Side-chain swaps in an antibody Fv against tRNA 2-thiouridine synthesizing protein D

The target was tRNA 2-thiouridine synthesizing protein D from Cellvibrionaceae.

Target sequence: MLFSLVINSGPHSLHGGTSYNALQYAQALVRNQHKIHRLFFYGDGVYNLNAQAITPQGEFDLAAAWSTFINENNIDSVVCIAAAARRGVLDESESKRHNKAAPNLLGNSELSGLGQLIEAAATSDRVITFG

Starting Fv, numbered sequentially along each chain: VH: DVQLQESGPSLVKPSQTLSLTCSVTGDSISFDLWSWIRKFPGNRLEYMGYVFDEELTYYNPSLKSRISITRDTSKNQYYLDLNSVTTEDTATYYCANPFQNYWGQGTLVTVSA VL: DIVLTQSPATLSVTPGNSVSLSCRASQSIDKKLHWYQQKSHESPRLLIKYTSTRLSGIPSRFRGRGRGTRFRLSINSVETEDFGMYFCQQFKTELLTFGGGTKLEIK

Folding the sequences together gives this model.
């Protein structure tokens, strides 16, 4: 089956956090021979893809785990541009447009708008929301 | 079984606000393509707008200054407000999640003096 | 805005014959198009997703094809329950638009 996942929670929840649950679910989909059409990070979920977030030693680095998962499975990973901008998560283009010092979005993901969510809803067999 | 039902007035005077409620049963409205679509006399369909949640809403540009779509997840309802109506807003109004094939029965709203 | 032009506006057909309905987009929408049916006194219902994928329960006599700006819905051996309005709808952009519709009626 073809799935898209919407992640609306950030990486900072300890023990059983919603974003951690979303990653576990996504990994299970791939293990069970399902396909992931798109990951859509929105709201506080955009923080999962902040390349400059620092995970304290001894804690699980959920952002790194998302990045590894996206890369290893060649997944289309999209971040809501409005939610990202409000939260200071920027790609190269948005960083320059707003005269900010540097981009901080993981390079394996892209900022995009509502159109990518619409396409995911129209195309996927299921859309599952975490958060 | 998911069911959608429109409720609200069937007659609205020009310049007033048209307010409709969609009640959803059988599924949660927490995050999905909850839409308002209207059918004019002559069978033309117009996608008015939709709400996924409070941060992810979209309104047809032709209606942008007049339309609001909101939701109340505790009541499992979402709403249409269309301001400053004219006789050209006479139509059958549907609440829908069309990609999931969920449609209300439709409610005819006539705008007349 | 992406304009969808459906033709013909009306198709009269004897049951048992086959028909083809046209939907033309003002710009390329790839394959990002749905087909809906609306019978008299009913709400619309989704028939075909993403140009060619029938929803569960839709008879195999309904077939969609196309890409870019030209799309067709074929109905092989039309049955009496098939009469009504047919609409195409694009999802290339966040502004979702419908075609003007084709009325399929008994000849």
């Amino acid at each position: 089956m073809l799935f898209s996942l919407v992640i609306n929670s950030g990486p900072h929840s300890l023990h059983g956090g919603t974003s951690y649950n979303a990653l576990q679910y996504a990994q299970a989909l791939v293990r069970n021979q399902h396909k992931i059409h798109r990951l859509f990070f929105y709201g506080d979920g955009v923080y999962n893809l902040n390349a400059q977030a620092i995970t304290p030693q001894g804690e699980f680095d959920l952002a790194a785990a998302w990045s590894t998962f996206i890369n290893e499975n060649n997944i289309d990973s999209v971040v809501c541009i409005a939610a990202a901008a409000r939260r200071g998560v920027l790609d190269e283009s948005e960083s320059k447009r707003h005269n900010k010092a540097a981009p901080n979005l993981l390079g394996n993901s892209e900022l995009s708008g509502l159109g990518q969510l619409i396409e995911a809803a129209a195309t996927s067999d299921r859309v599952i929301t975490f958060g | 079984d998911v069911q959608l039902q429109e409720s609200g007035p069937s007659l609205v005077k020009p310049s007033q606000t048209l307010s409709l409620t969609c009640s959803v049963t059988g599924d949660s409205i927490s995050f999905d393509l909850w839409s308002w679509i209207r059918k004019f006399p002559g069978n033309r369909l117009e996608y008015m707008g939709y709400v996924f949640d409070e941060e992810l809403t979209y309104y047809n540009p032709s209606l942008k200054s007049r339309i609001s779509i909101t939701r109340d997840t505790s009541k499992n309802q979402y709403y249409l407000d269309l301001n400053s109506v004219t006789t050209e807003d006479t139509a059958t109004y549907y609440c829908a999640n069309p990609f999931q094939n969920y449609w209300g029965q439709g409610t005819l709203v006539t705008v007349s003096a | 805005d992406i304009v969808l032009t459906q033709s013909p506006a009306t198709l009269s057909v004897t049951p048992g014959n086959s028909v083809s309905l046209s939907c033309r987009a003002s710009q390329s929408i790839d394959k990002k198009l749905h087909w809906y049916q609306q019978k008299s006194h009913e709400s619309p219902r989704l028939l075909i997703k993403y140009t060619s994928t029938r929803l569960s329960g839709i008879p195999s006599r309904f077939r969609g094809r196309g890409r870019g700006t030209r799309f067709r819905l074929s109905i092989n051996s039309v049955e009496t329950e098939d009469f009504g309005m047919y609409f195409c709808q694009q999802f290339k952009t966040e502004l979702l638009t419908f075609g003007g519709g084709t009325k399929l009626e008994i000849k």

All structures and binding changes described here were computed, and none was measured in an experiment.

The first mutant had isoleucine in place of VH Thr57, which only grazed target Leu114, and lysine in place of VH Gln100, which had no lasting contact with the target. Predicted binding was stronger, and both swaps were kept. Neither new side chain added a contact, but VL Lys32 formed a salt bridge with target Glu119, and VH Phe52 traded target Ile118 for Val6 and Tyr42. The benefit may have been indirect, and it could not be assigned to either swap.

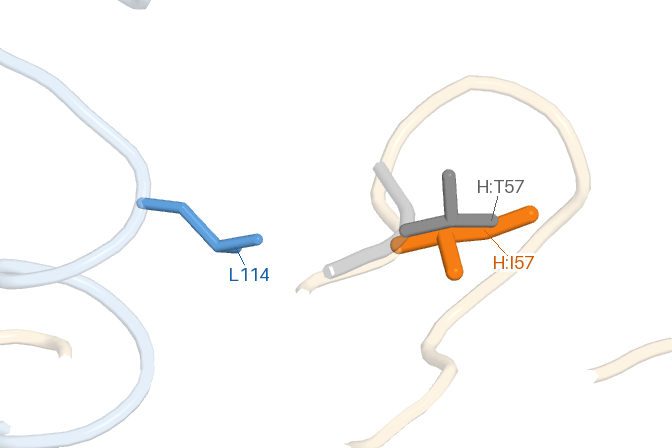
Isoleucine (orange) in place of VH Thr57 (gray), with target Leu114 (blue). Here and below, any dashes link polar atoms that lie close in one sampled model; the text goes by what most predictions agree on, which may be fewer bonds.

Leucine was then tried in place of VH Tyr58, with arginine in place of VL Glu94. Both old residues brushed target Leu114, and the glutamate also skimmed target Gly115 and Ile118. The result was a large predicted loss. The arginine settled against target Leu114 and Gly115, but the leucine found no steady partner, and VH Tyr50 and Phe52 lost some packing. Loosening of their loop, CDR-H2, may have outweighed the new contacts.

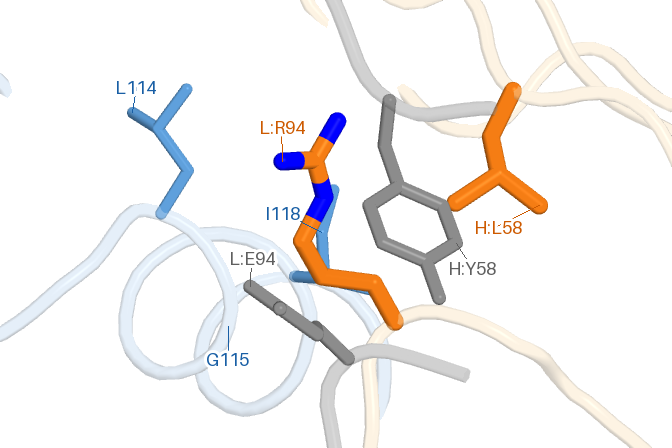
Arginine in place of VL Glu94 and leucine in place of VH Tyr58, with target Leu114, Gly115 and Ile118.

In CDR-H1, tyrosine went in place of VH Phe31, which rested on target Thr129. Predicted affinity hardly moved, so phenylalanine stayed. The tyrosine lay against the same threonine, suggesting that its hydroxyl was tolerated but had little to do.

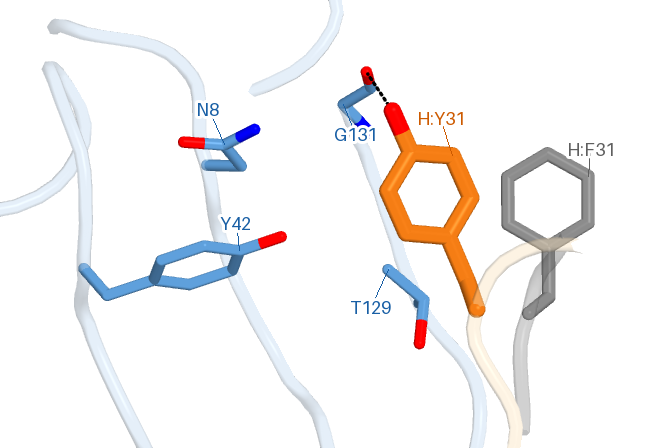
Tyrosine in place of VH Phe31, with target Asn8, Tyr42, Thr129 and Gly131.

The next mutant carried isoleucine in place of VH Leu56, a CDR-H2 residue lying against target Tyr42 and Leu114. This swap was predicted to weaken binding and was dropped. Isoleucine kept both partners and added target Leu117, while packing shifted around it: VH Leu33 lost target Ile118, and VH Phe52 left target Val6 and Tyr42 for Ile118. Branching closer to the backbone may have pushed the neighbors into a poorer fit.

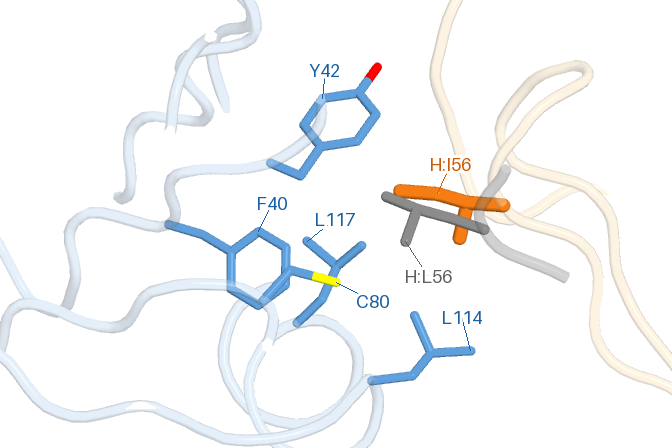
Isoleucine in place of VH Leu56, with target Tyr42, Leu114 and Leu117.

Tryptophan in place of VH Tyr50 enlarged a CDR-H2 ring that sat on Leu114 and Ile118 of the target's helix. Predicted binding was about level with the best design so far, and the swap was not adopted. Tryptophan covered the same residues. Elsewhere, VH Glu55 reached target Tyr42, while VH Leu56 lost target Leu114 and VL Lys32 lost its salt bridge, so the changes may have cancelled out.

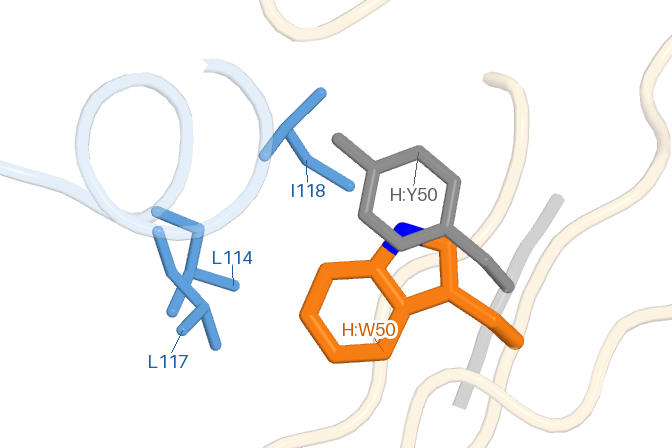
Tryptophan in place of VH Tyr50, with target Leu114, Leu117 and Ile118.

Another mutant paired leucine in place of VH Tyr58, which grazed target Leu114, with aspartate in place of VL Leu96, which pressed against target Ile118. Predicted affinity decreased sharply. This time the new leucine met target Leu114 and Ile118, but the aspartate made no stable contact, and VL His34 lost its hydrogen bond to the backbone of target Ala122. A charge beside a hydrophobic patch was a plausible cause, although the VH swap appeared in both rejected pairs and was never tested alone.

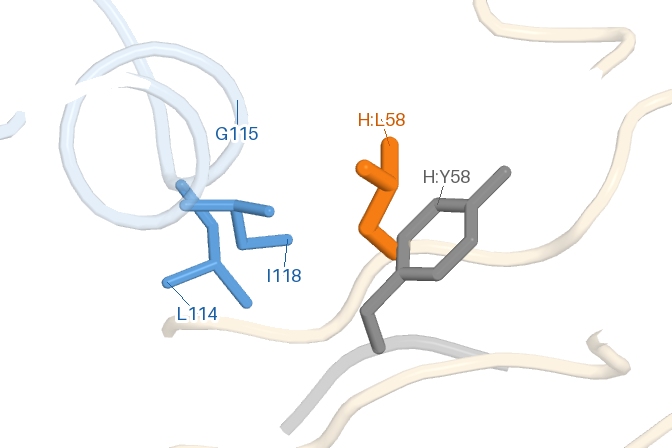
Leucine in place of VH Tyr58, with target Leu114, Gly115 and Ile118.

In CDR-L3, tyrosine was put in place of VL Phe91, whose ring lay across target Glu119 and Ala122. The swap was predicted to diminish binding and was set aside. Tyrosine preserved that packing and added a hydrogen bond to target Thr123, but VL Tyr50 lost contact with that threonine. The new bond perhaps failed to repay the lost packing and the cost of stripping water from the hydroxyl.

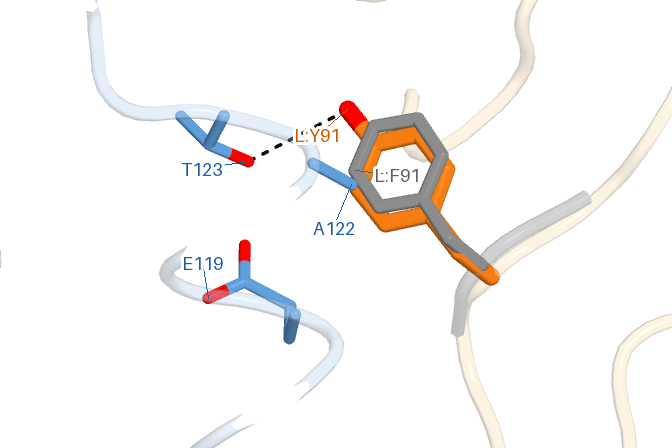
Tyrosine in place of VL Phe91, with target Glu119, Ala122 and Thr123.

Next came leucine in place of VH Phe52, the CDR-H2 ring touching target Val6, Tyr42 and Leu117. It brought a predicted gain, and this mutant became the best design so far. Of those partners, leucine kept only Leu117, and the Fv shifted on the target. VH Asp27 now formed a salt bridge with target Arg126, while VH Phe31 moved from target Thr129 to Arg126 and Ile128. The smaller side chain probably let CDR-H1 sit more favorably along that strand.

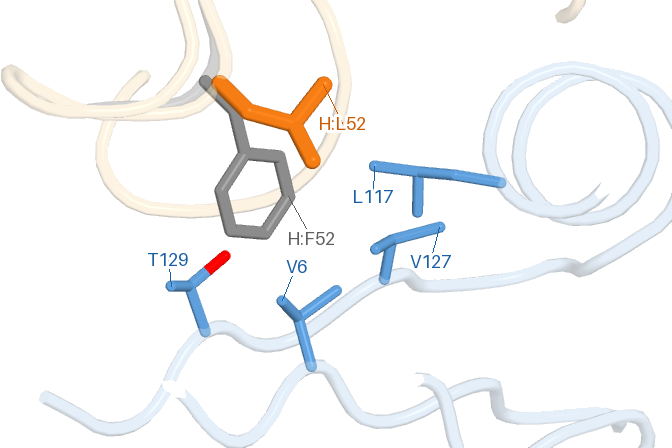
Leucine in place of VH Phe52, with the old binder overlaid on the new pose beside target Val6, Leu117, Val127 and Thr129.

On that background, tyrosine went in place of VH Asp27, a salt-bridge partner of target Arg126. Predicted binding was far weaker, so aspartate stayed. The tyrosine merely brushed the arginine, and VH Asp32 lost its own salt bridge to it as well. Negative charge here seemed to hold CDR-H1 against the target in a way that a neutral ring could not.

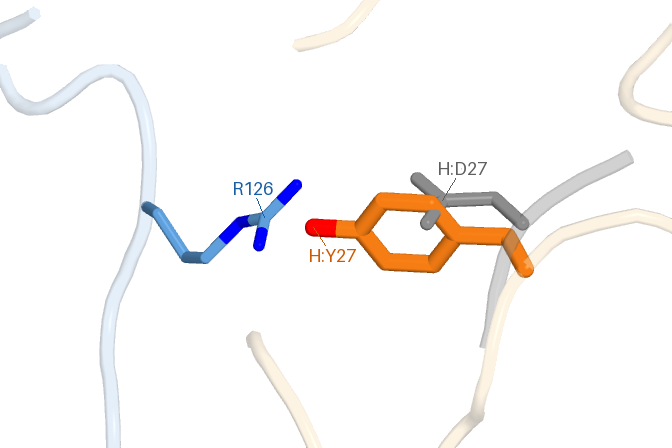
Tyrosine in place of VH Asp27, with target Arg126.

In the same loop, tryptophan in place of VH Asp32 was combined with isoleucine in place of VH Leu33. The aspartate had a salt bridge to target Arg126 and hydrogen bonds from both its side chain and backbone to the backbone of target Val127, while the leucine touched target Ala121. The pair was predicted to weaken binding greatly and was discarded. No reliable bound arrangement emerged, so new contacts could not be read. Replacing a small polar anchor with a bulky ring was the likelier problem, though the swaps were not separated.

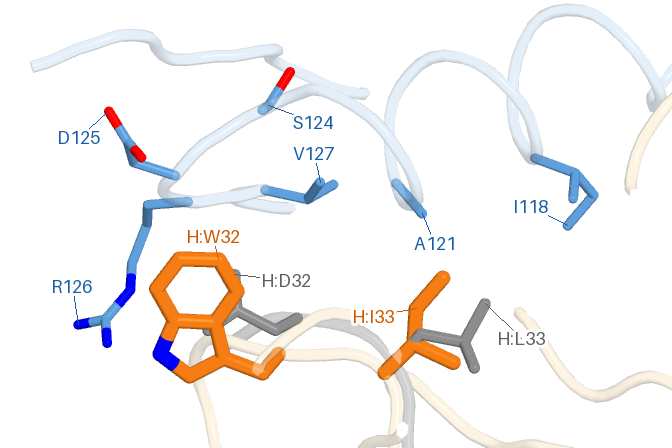
Tryptophan in place of VH Asp32 and isoleucine in place of VH Leu33, overlaid on the earlier pose with target Ala121, Arg126 and Val127.

Proline in place of VH Phe31 came together with serine in place of VH Leu33. The phenylalanine had covered target Arg126 and Ile128, and the leucine target Ala121. A steep predicted loss ruled the pair out. Proline made no lasting contact, serine lay against target Ile118, and the Fv moved, breaking the salt bridges to target Arg126 and the backbone pairing with target Val127. Lost hydrophobic bulk, proline's rigid backbone or both may have unseated the loop.

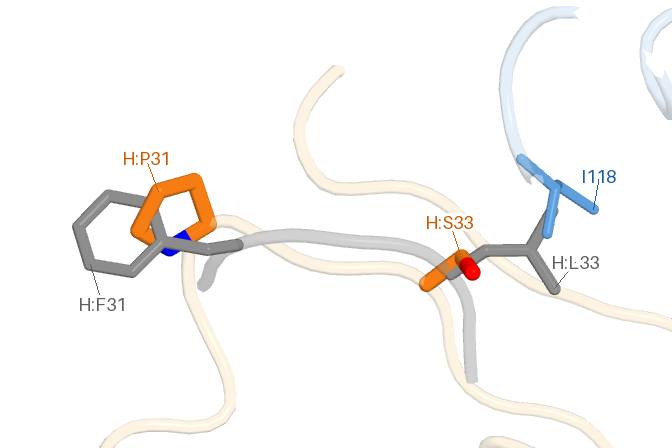
Proline in place of VH Phe31 and serine in place of VH Leu33, with the old binder overlaid on the new pose beside target Ile118.

The following mutant had tyrosine in place of VH Phe31, which lay on target Arg126 and Ile128, and tryptophan in place of VH Tyr50, which lay on target Ile118. Together they were predicted to boost binding, and both were carried forward. Each ring kept its partners, while VH Leu52 gained target Val6 and VH Phe99 gained target Ile118, suggesting a snugger fit overall. Each swap alone had been neutral before VH Leu52 was introduced, so the predicted gain could have reflected the pairing, the shifted pose or both.

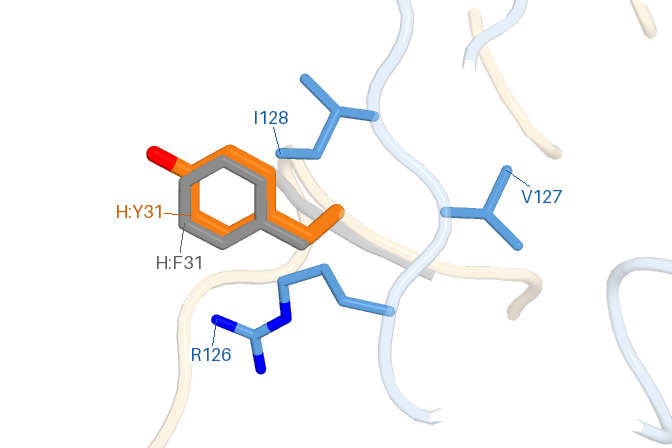
Tyrosine in place of VH Phe31, with target Arg126, Val127 and Ile128.

Glutamine was then tested in place of VH Asp53, a CDR-H2 residue resting on target Thr129. Predicted binding was essentially unchanged, and aspartate was retained. Glutamine made the same contact, which suggested that negative charge mattered little here.

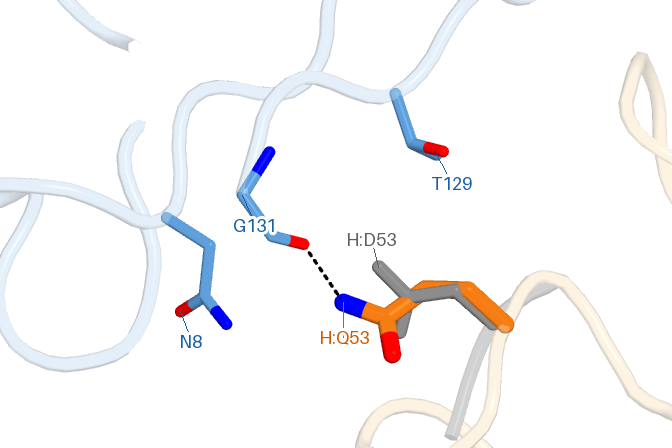
Glutamine in place of VH Asp53, with target Asn8, Thr129 and Gly131.

Serine in place of VH Asp32, the partner of target Arg126 and Val127, was paired with arginine in place of VL Lys49, a framework residue just within reach of target Ala122. Predicted affinity decreased, and neither swap was kept. The arginine hydrogen-bonded to the backbone of target Ala122, and VH Tyr31 took up backbone pairing with target Val127. However, serine only skimmed that valine, and the salt bridges to target Arg126 disappeared, including the one from VH Asp27. The new bonds probably could not make up for that charged network.

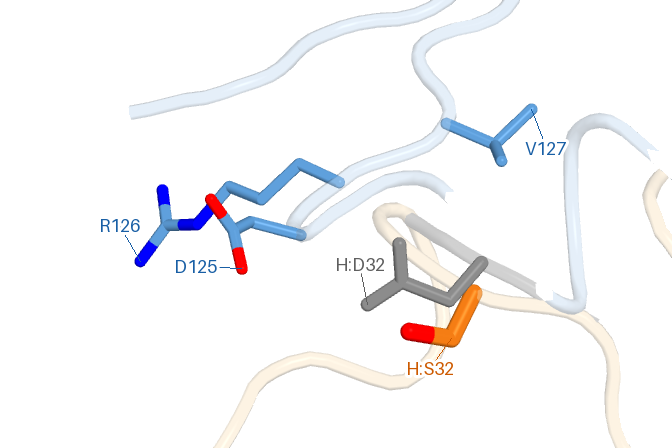
Serine in place of VH Asp32, with target Asp125, Arg126 and Val127.

The best design overall carried five swaps, all in VH: tyrosine in place of Phe31, tryptophan in place of Tyr50, leucine in place of Phe52, isoleucine in place of Thr57 and lysine in place of Gln100. Its predicted binding was far stronger than that of the starting Fv, and its interface was modelled with confidence.

Final design: VH: DVQLQESGPSLVKPSQTLSLTCSVTGDSISYDLWSWIRKFPGNRLEYMGWVLDEELIYYNPSLKSRISITRDTSKNQYYLDLNSVTTEDTATYYCANPFKNYWGQGTLVTVSA VL: DIVLTQSPATLSVTPGNSVSLSCRASQSIDKKLHWYQQKSHESPRLLIKYTSTRLSGIPSRFRGRGRGTRFRLSINSVETEDFGMYFCQQFKTELLTFGGGTKLEIK

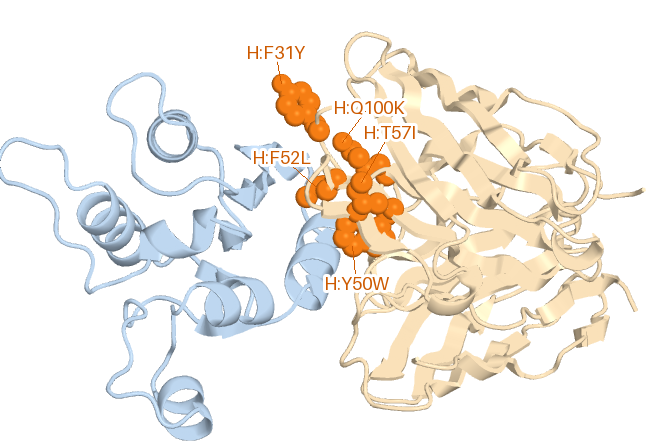
The whole final complex, with the target in pale blue, the Fv in pale orange and the side chains that differ from the start as orange spheres.

The predictions favored a binder that met the target's Arg126 to Thr129 strand with charge and hydrogen bonds. That meant aspartates at VH 27 and 32 facing target Arg126, with VH Asp32 also holding the backbone of target Val127, and an aromatic ring at VH 31 over target Arg126 and Ile128. VH 53 accepted either an acid or a neutral amide.

Against the target's helix and the surface beside it, the predictions favored mostly hydrophobic packing. Leucines at VH 33, 52 and 56 covered target Ala121, Val6, Leu117 and Tyr42, while the rings of VH Trp50, VH Phe99 and VL Phe91 covered target Ile118, Glu119 and Ala122. VL Tyr50 added a hydrogen bond to target Glu119.

The single swaps they disfavored were tyrosine at VH 27, isoleucine at VH 56 and tyrosine at VL 91. On the less certain evidence of paired swaps, they also argued against removing VH Asp32, stripping the bulk from VH 31 and 33, and replacing VH Tyr58 alongside a new charge in CDR-L3.